The starting design is a 65-residue helical minibinder that sits against helices and neighboring loops of an antirestriction protein from Pantoea. All structures and binding outcomes here are computed, and none has been measured in an experiment.

Target sequence: MQEMNQARFAEGDARMSFLPMLFSSDFLRSEVNVYHYAERFLEGYKGGFWEFVQLPNGGGFMQPPGKEYRFQNPENWTDMIVSAEAAGIILTALVLNHRSWMHSHHDQEELCAHFCERYEQLMVYADTHTEGGAVFRALD

Starting binder sequence: QKFFEKYPNSVFAYVYKKMYKYFEEKGQLDKFIEIIKSADDADELLDYLEEELGFDEKDLLKLIQ

Structure prediction before any mutation:
């Protein structure tokens, strides 16, 4: 029963529809930004094949390859080791938040609302996650 | 671009292939290639595509379908 409400990797054709679902028309810029944040914040990150994770409550996140990463952001004094899943949640949330502000600034209210909704859906998932505390600290 | 070598399975790489065919069909391939060579990142690339070729987010969504 819990498996029906769990996050699931997008496979096959679902991978091509995932990013438009998550980032709307802004999906190419957003995908690139997620990869850039990974390069900036994940120690030793070398790229690779990312999974697209669909959430039971709607929305999703991008998850980097591997098992764990050291996430470092000196600007908010964050330096911790998290699973690849938690890293993905953090990086996706950073992009959703950052670009929602950009959309608001450019009077793209529909895009802004979309990104805010996806951010809230992701935070709901993070709140139930065993690493939720780490996620919320990284985003603070 | 080094991005496509690092992320060959990305949605961006897939969409790039679709854009190449799209602009080739419209007879605008030379301009598309010029934009690719002149853009330093994805934001510039997409901005130039809209400014120079009129290719916007609606066109992007249509290609991914």
């Amino acid at each position: 029963m819990q498996e029906m409400n769990q996050a699931r990797f997008a496979e096959g054709d679902a991978r091509m529809s995932f990013l438009p679902m998550l980032f709307s028309s802004d999906f190419l810029r957003s995908e690139v930004n997620v990869y850039h944040y990974a390069e900036r914040f994940l120690e030793g990150y070398k790229g690779g094949f990312w999974e697209f994770v669909q959430l039971p409550n709607g929305g999703g996140f991008m998850q980097p390859p591997g098992k764990e990463y050291r996430f470092q952001n000196p600007e908010n004094w964050t330096d911790m080791i998290v699973s690849a899943e938690a890293a993905g949640i953090i990086l996706t949330a950073l992009v959703l938040n950052h670009r929602s502000w950009m959309h608001s600034h450019h009077d793209q209210e529909e895009l802004c609302a979309h990104f805010c909704e996806r951010y809230e859906q992701l935070m709901v998932y993070a709140d139930t996650h065993t690493e939720g505390g780490a996620v919320f600290r990284a985003l603070d | 671009q080094k991005f496509f070598e690092k992320y060959p399975n990305s949605v961006f790489a897939y969409v790039y292939k679709k854009m190449y065919k799209y602009f080739e069909e419209k007879g605008q391939l030379d301009k598309f290639i010029e934009i690719i060579k002149s853009a330093d990142d994805a934001d510039e690339l997409l901005d130039y595509l809209e400014e120079e070729l009129g290719f916007d987010e609606k066109d992007l969504l249509k290609l991914i379908q």

The binder's second helix lays Val11, Phe12, Tyr14 and Val15 across a hydrophobic patch that includes target Met16, Leu19, Phe27, Leu28 and Val32, while its backbone hydrogen-bonds to target Glu31. The first helix and the loop after it meet target Tyr35 and Glu39. The fourth helix faces target Arg29, and the fifth reaches the surface around target Ser25. Each variant is made from, and compared with, the best design so far, called the reference.

Q: Binder Tyr14, in the second helix, rests against target Met16. What does Tyr14Leu do?

A: Predicted affinity holds about steady, and the starting design remains the reference. Leu14 also touches Met16, which suggests that this contact does not need an aromatic ring.

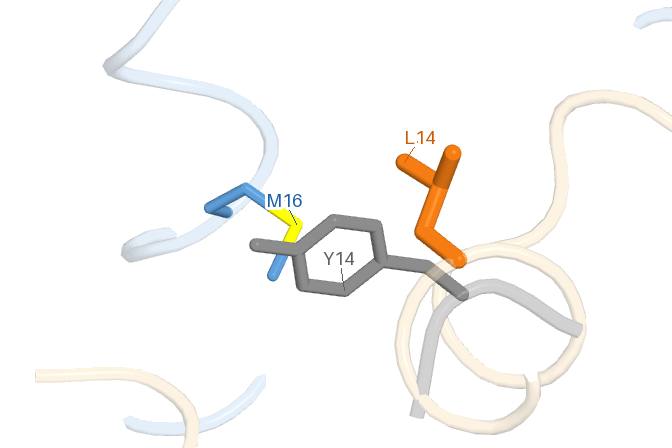
Tyr14Leu is shown beside target Met16, with the old side chain in gray, the new one in orange and the target residue in blue. Throughout, dashed lines are the polar contacts of just the one model drawn; the text counts only contacts that most of the models share.

Q: Binder Ser10 lies in the loop before the second helix, against target Tyr35. How does Ser10Met fare?

A: Predicted affinity falls, and the mutation is dropped. The variant cannot be placed reliably on the target, so its contacts are unknown. Methionine may be too long for the space that serine occupies.

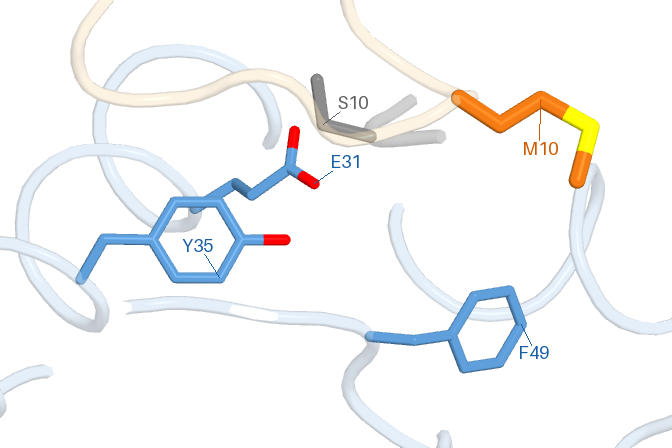
Ser10Met is laid onto the reference's pose, near target Glu31, Tyr35 and Phe49.

Q: What if the same serine, next to target Tyr35, takes a branched side chain through Ser10Ile?

A: Predicted affinity falls sharply, so serine stays. Again no trustworthy pose emerges. Isoleucine branches close to the backbone and could crowd the target or strain the loop.

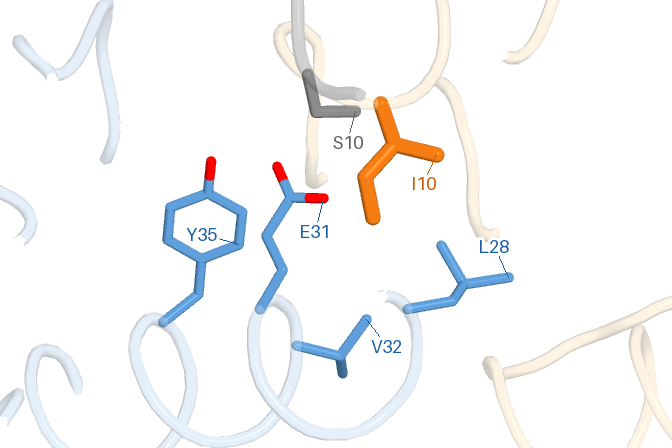
Ser10Ile appears with target Leu28, Glu31, Val32 and Tyr35.

Q: In the fourth helix, binder Leu46 contacts target Leu28 and Arg29. What follows from Leu46Thr?

A: Predicted affinity falls, and leucine is retained. The variant's placement is uncertain, but a shorter, more polar threonine would probably cover Leu28 and the hydrocarbon stem of Arg29 less well. It is also less suited to a helix.

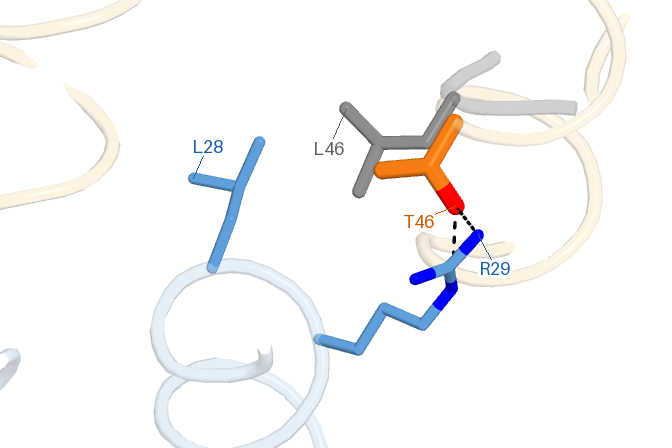
Leu46Thr is drawn with target Leu28 and Arg29.

Q: Binder Val15, in the second helix, touches target Leu28. What is the effect of adding a carbon with Val15Ile?

A: There is little change in predicted affinity, and the reference stands. Ile15 still meets Leu28 and finds no new partner, so the extra carbon seems to be merely tolerated.

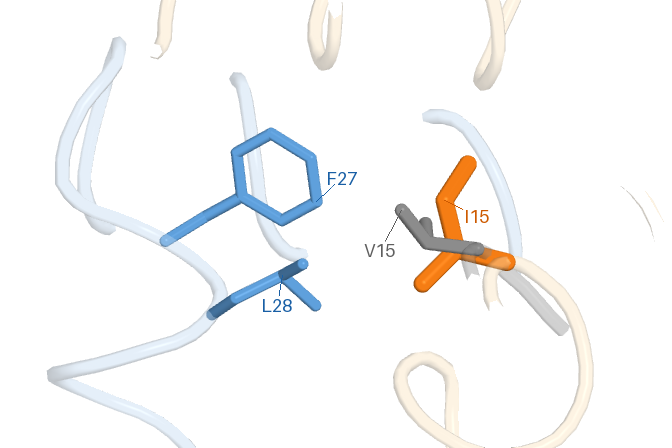
Val15Ile is shown near target Phe27 and Leu28.

Q: Binder Ala42, in the fourth helix, sits against target Val32. What happens with Ala42Pro?

A: Predicted affinity rises, and this variant becomes the reference. Pro42 keeps the Val32 contact. Next door, binder Asp43 gains a backbone hydrogen bond with target Arg29, while binder Tyr7 loses touch with target Gly47. Proline's ring restricts the backbone and may hold this part of the helix in a shape that suits the target.

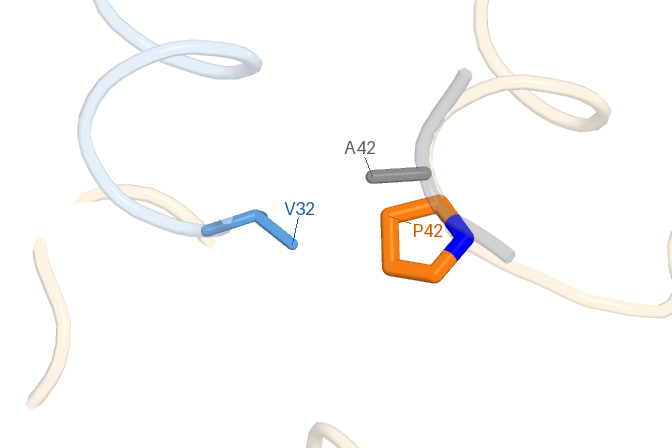
Ala42Pro is shown beside target Val32.

Q: Binder Ile33, in the third helix, has no lasting contact with the target. Does Ile33Leu make a difference?

A: Predicted affinity falls, so isoleucine stays. Leu33 has no lasting target contact either, and the contacts do not explain the result. Altered packing within the binder is one possibility.

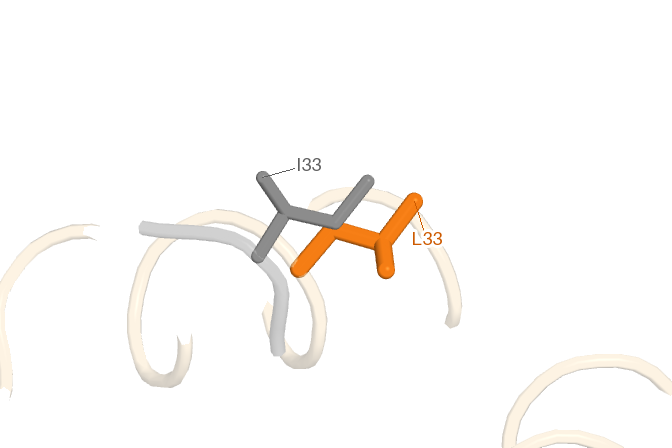
Ile33Leu is shown with no target residue close enough to draw.

Q: From the first helix, binder Phe3 lies against target Val32 and Tyr35. How does Phe3Leu compare?

A: Predicted affinity falls steeply, and the variant is set aside. Leu3 reaches Val32 but not Tyr35. Binder Asp43 trades its backbone hydrogen bond with target Arg29 for a packing contact, and binder Ile64 loses target Met16. The broad phenyl ring apparently bridges Val32 and Tyr35 in a way that leucine cannot.

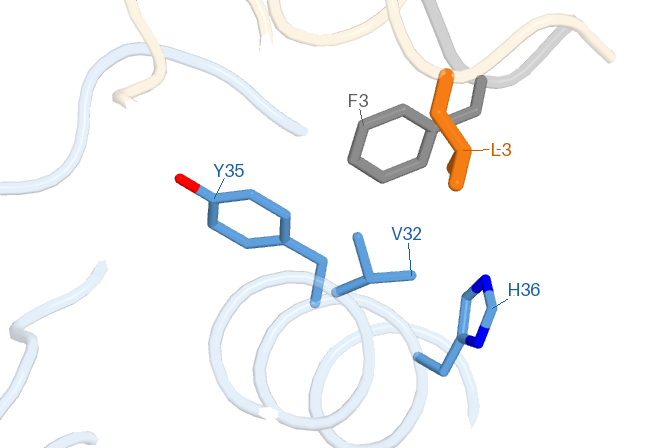
Phe3Leu appears with target Val32, Tyr35 and His36.

Q: Binder Val11 nestles among target Leu19, Phe27 and Phe52, with a backbone hydrogen bond to target Glu31. What does Val11Ile do?

A: Predicted affinity stays about level, and valine remains in the reference. Ile11 preserves those interactions and adds packing against target Met16 and Glu31. Touching more residues does not necessarily make a better fit.

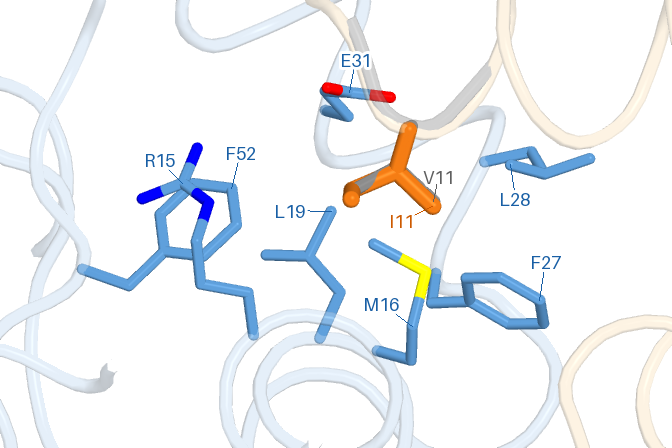
Val11Ile is shown among target residues including Met16, Leu19, Phe27, Glu31 and Phe52.

Q: Binder Pro42 contacts target Val32. What comes of placing a large aromatic side chain there with Pro42Trp?

A: A large fall in predicted affinity leaves proline in place. No dependable pose is found. Since alanine and proline both fit here, tryptophan is probably too bulky to sit against Val32.

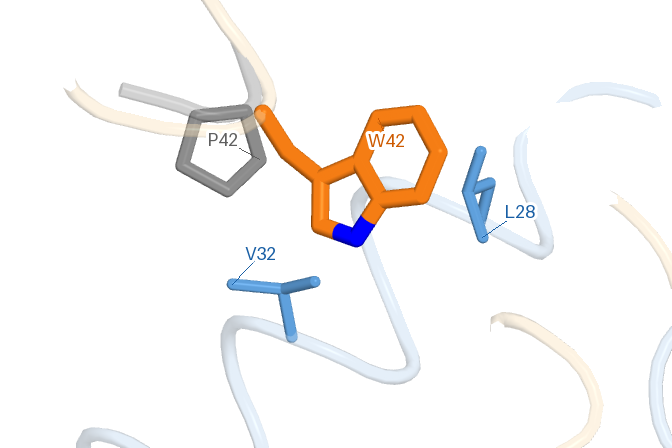
Pro42Trp is drawn with target Leu28 and Val32.

Q: Binder Tyr7, in the loop after the first helix, leans on target Tyr35 and Tyr45 and hydrogen-bonds to target Glu39 and Tyr45. How does Tyr7Ile fare?

A: Predicted affinity falls a long way, and tyrosine is kept. The variant's position on the target is unresolved. Isoleucine has neither a ring for aromatic packing nor a hydroxyl for hydrogen bonding, and either loss could matter.

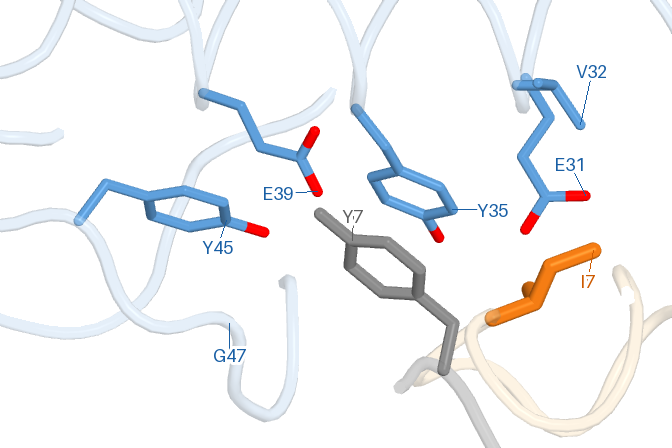
Tyr7Ile appears with target residues including Tyr35, Glu39 and Tyr45.

Q: Binder Phe12 covers target Leu28 and Val32, and its backbone hydrogen-bonds to target Glu31. What is the result of Phe12Ile?

A: Predicted affinity falls sharply, leaving the reference as it is. With no reliable pose, the cause can only be inferred: a branched side chain may be a poor substitute for a flat ring here, even though both are hydrophobic.

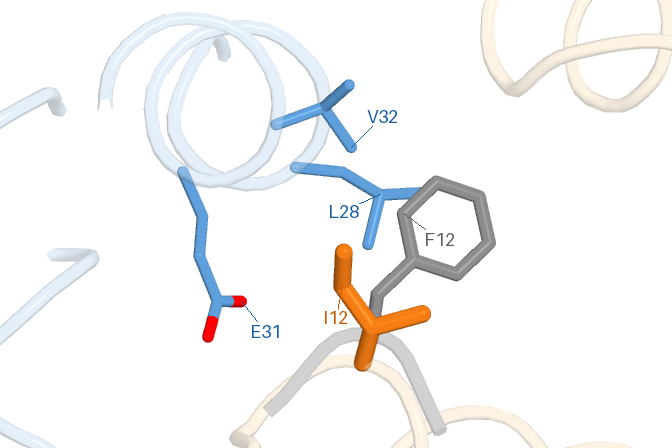
Phe12Ile is shown with target Leu28, Glu31 and Val32.

Q: Binder Tyr14 still rests on target Met16. What happens with Tyr14Ile?

A: Predicted affinity hardly moves, and the mutation is not carried forward. Ile14 maintains the Met16 contact, although binder Leu61 loses target Ser25. Tyrosine, leucine and isoleucine all seem to offer Met16 enough nonpolar surface.

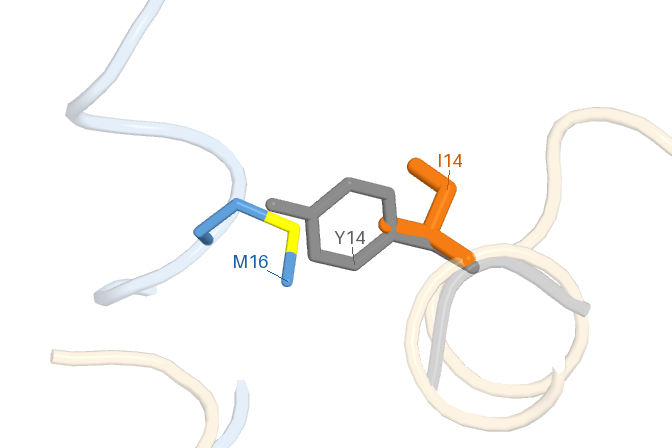
Tyr14Ile is drawn beside target Met16.

Q: Binder Asp43, in the fourth helix, forms a salt bridge and a backbone hydrogen bond with target Arg29. What does Asp43Leu do?

A: Predicted affinity rises, and Leu43 joins Pro42 in the new reference. Leucine gives up both polar interactions and instead lies against target Arg29 and Val32. Binder Lys6 and Tyr7 also gain contact with target Gly47. Burying the arginine's stem and the nearby valine may be worth more than the salt bridge, especially with binder Asp47 still available to pair with the charge.

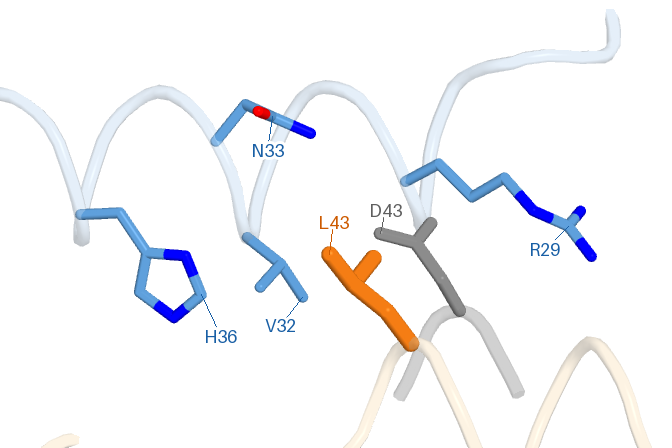
Asp43Leu appears with target Arg29, Val32, Asn33 and His36.

Q: Binder Glu57, in the fifth helix, touches target Ser25. What follows from reversing its charge with Glu57Lys?

A: This mutation brings a rise in predicted affinity and is added to the reference. Lys57 still touches Ser25, while binder Leu61 loses target Ser25 and Phe27. These contacts do not account for the gain, though a better charge balance in an acidic stretch of the binder might.

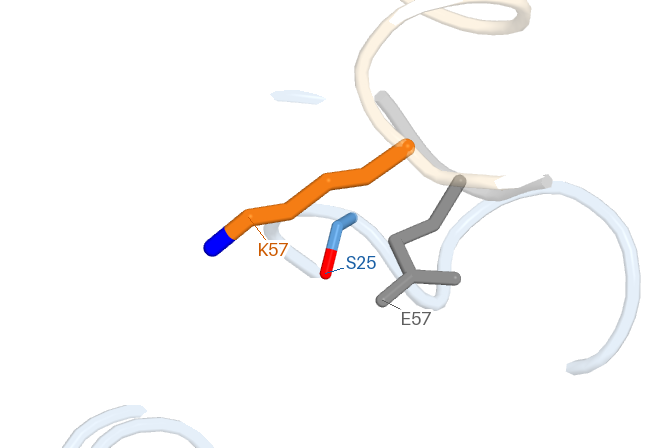
Glu57Lys is shown next to target Ser25.

Q: Binder Val11 now contacts target Met16 as well as Leu19, Phe27 and Phe52, and retains its backbone bond to target Glu31. How does Val11Ile fare in this reference?

A: This time predicted affinity falls steeply, and valine stays. Ile11 loses Phe52 while holding its other contacts. Binder Phe12 loses its backbone bond to Glu31, and binder Ser10 leaves target Tyr35 and hydrogen-bonds to Glu31. New contacts also form between the backbones of binder Lys6 and target Gly48, and between binder Val15 and target Phe27. The same mutation is neutral before Leu43 and Lys57 arrive, so the updated interface may have less room for an extra carbon.

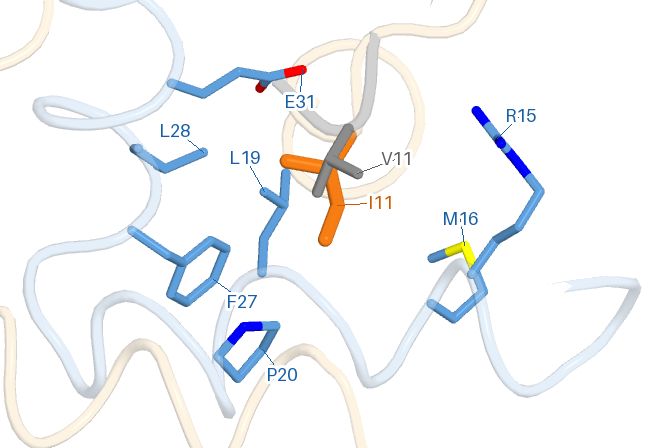
Val11Ile is drawn among target residues including Met16, Leu19, Phe27 and Glu31.

Q: What about Val11Leu, which moves the branch point outward at that same site among target Met16, Leu19, Phe27 and Phe52?

A: Predicted affinity again falls sharply, and the reference is unchanged. Leu11 keeps the backbone bond to target Glu31 and the other packing but loses Phe52, while binder Ile64 loses Met16. In this reference, the larger side chains seem unable to seat themselves as valine does.

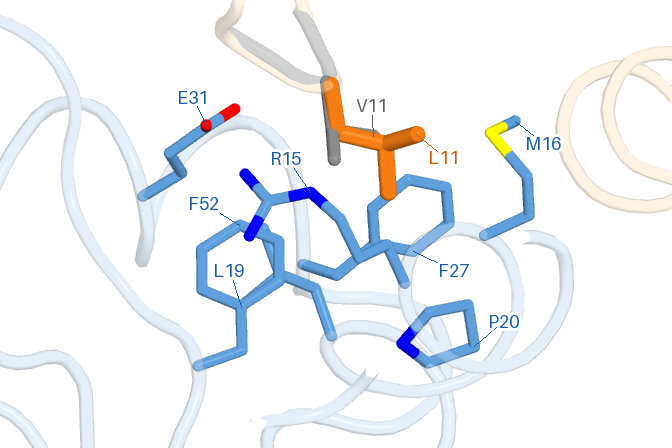
Val11Leu is shown with target residues including Met16, Leu19, Phe27 and Phe52.

Q: Binder Ser10 remains against target Tyr35. What is the effect of Ser10Leu?

A: Predicted affinity falls far below that of the reference, so serine is kept. Leu10 meets target Met16 instead, and the loop's contacts rearrange: binder Pro8 touches target Gly48, and binder Asn9 hydrogen-bonds to target Tyr35 and the backbone of target Trp50. Binder Phe3 loses target Val32, and the hydrogen bonds from binder Tyr7 to target Tyr45 and from the binder Phe12 backbone to target Glu31 disappear. Together with the methionine and isoleucine variants, this suggests that a bulky hydrophobic residue does not fit serine's place.

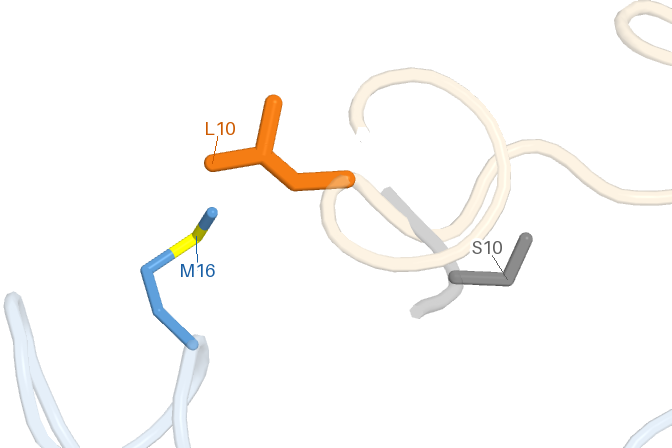
Ser10Leu is shown near target Met16, with the reference binder laid onto the new pose.

The best design overall carries Ala42Pro, Asp43Leu and Glu57Lys. Its predicted affinity is far above that of the starting design, and its interface is modelled with confidence.

Final binder sequence: QKFFEKYPNSVFAYVYKKMYKYFEEKGQLDKFIEIIKSADDPLELLDYLEEELGFDKKDLLKLIQ

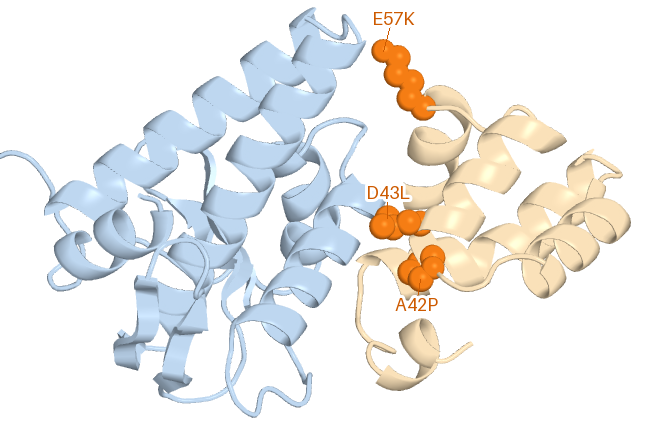
The whole final complex is shown with the target in pale blue, the binder in pale orange and the side chains that differ from the start as orange spheres.

Against this target, the predictions favor a closely fitted hydrophobic center. Binder Val11 sits among target Met16, Leu19, Phe27 and Phe52, binder Phe12 covers target Leu28 and Val32, and both offer backbone hydrogen bonds to target Glu31. Around target Tyr35, they favor aromatic rings at binder positions 3 and 7 and a small serine at 10, with Tyr7 also hydrogen-bonding to target Glu39 and Tyr45.

Along target Leu28, Arg29 and Val32, the preferred binder surface has a compact proline at 42 and leucines at 43 and 46, while binder Asp47 and Glu50 pair with the arginine's charge. Lysine is favored over glutamate at binder position 57, and isoleucine over leucine at 33, for reasons the contacts leave open. Binder positions 14 and 15 tolerate the hydrophobic replacements tried.

The binder changes that the predictions argue against are bulky hydrophobic residues at 10, enlarging Val11 in the final design, tryptophan at 42, threonine at 46, and branched aliphatic side chains in place of the rings at 3, 7 and 12.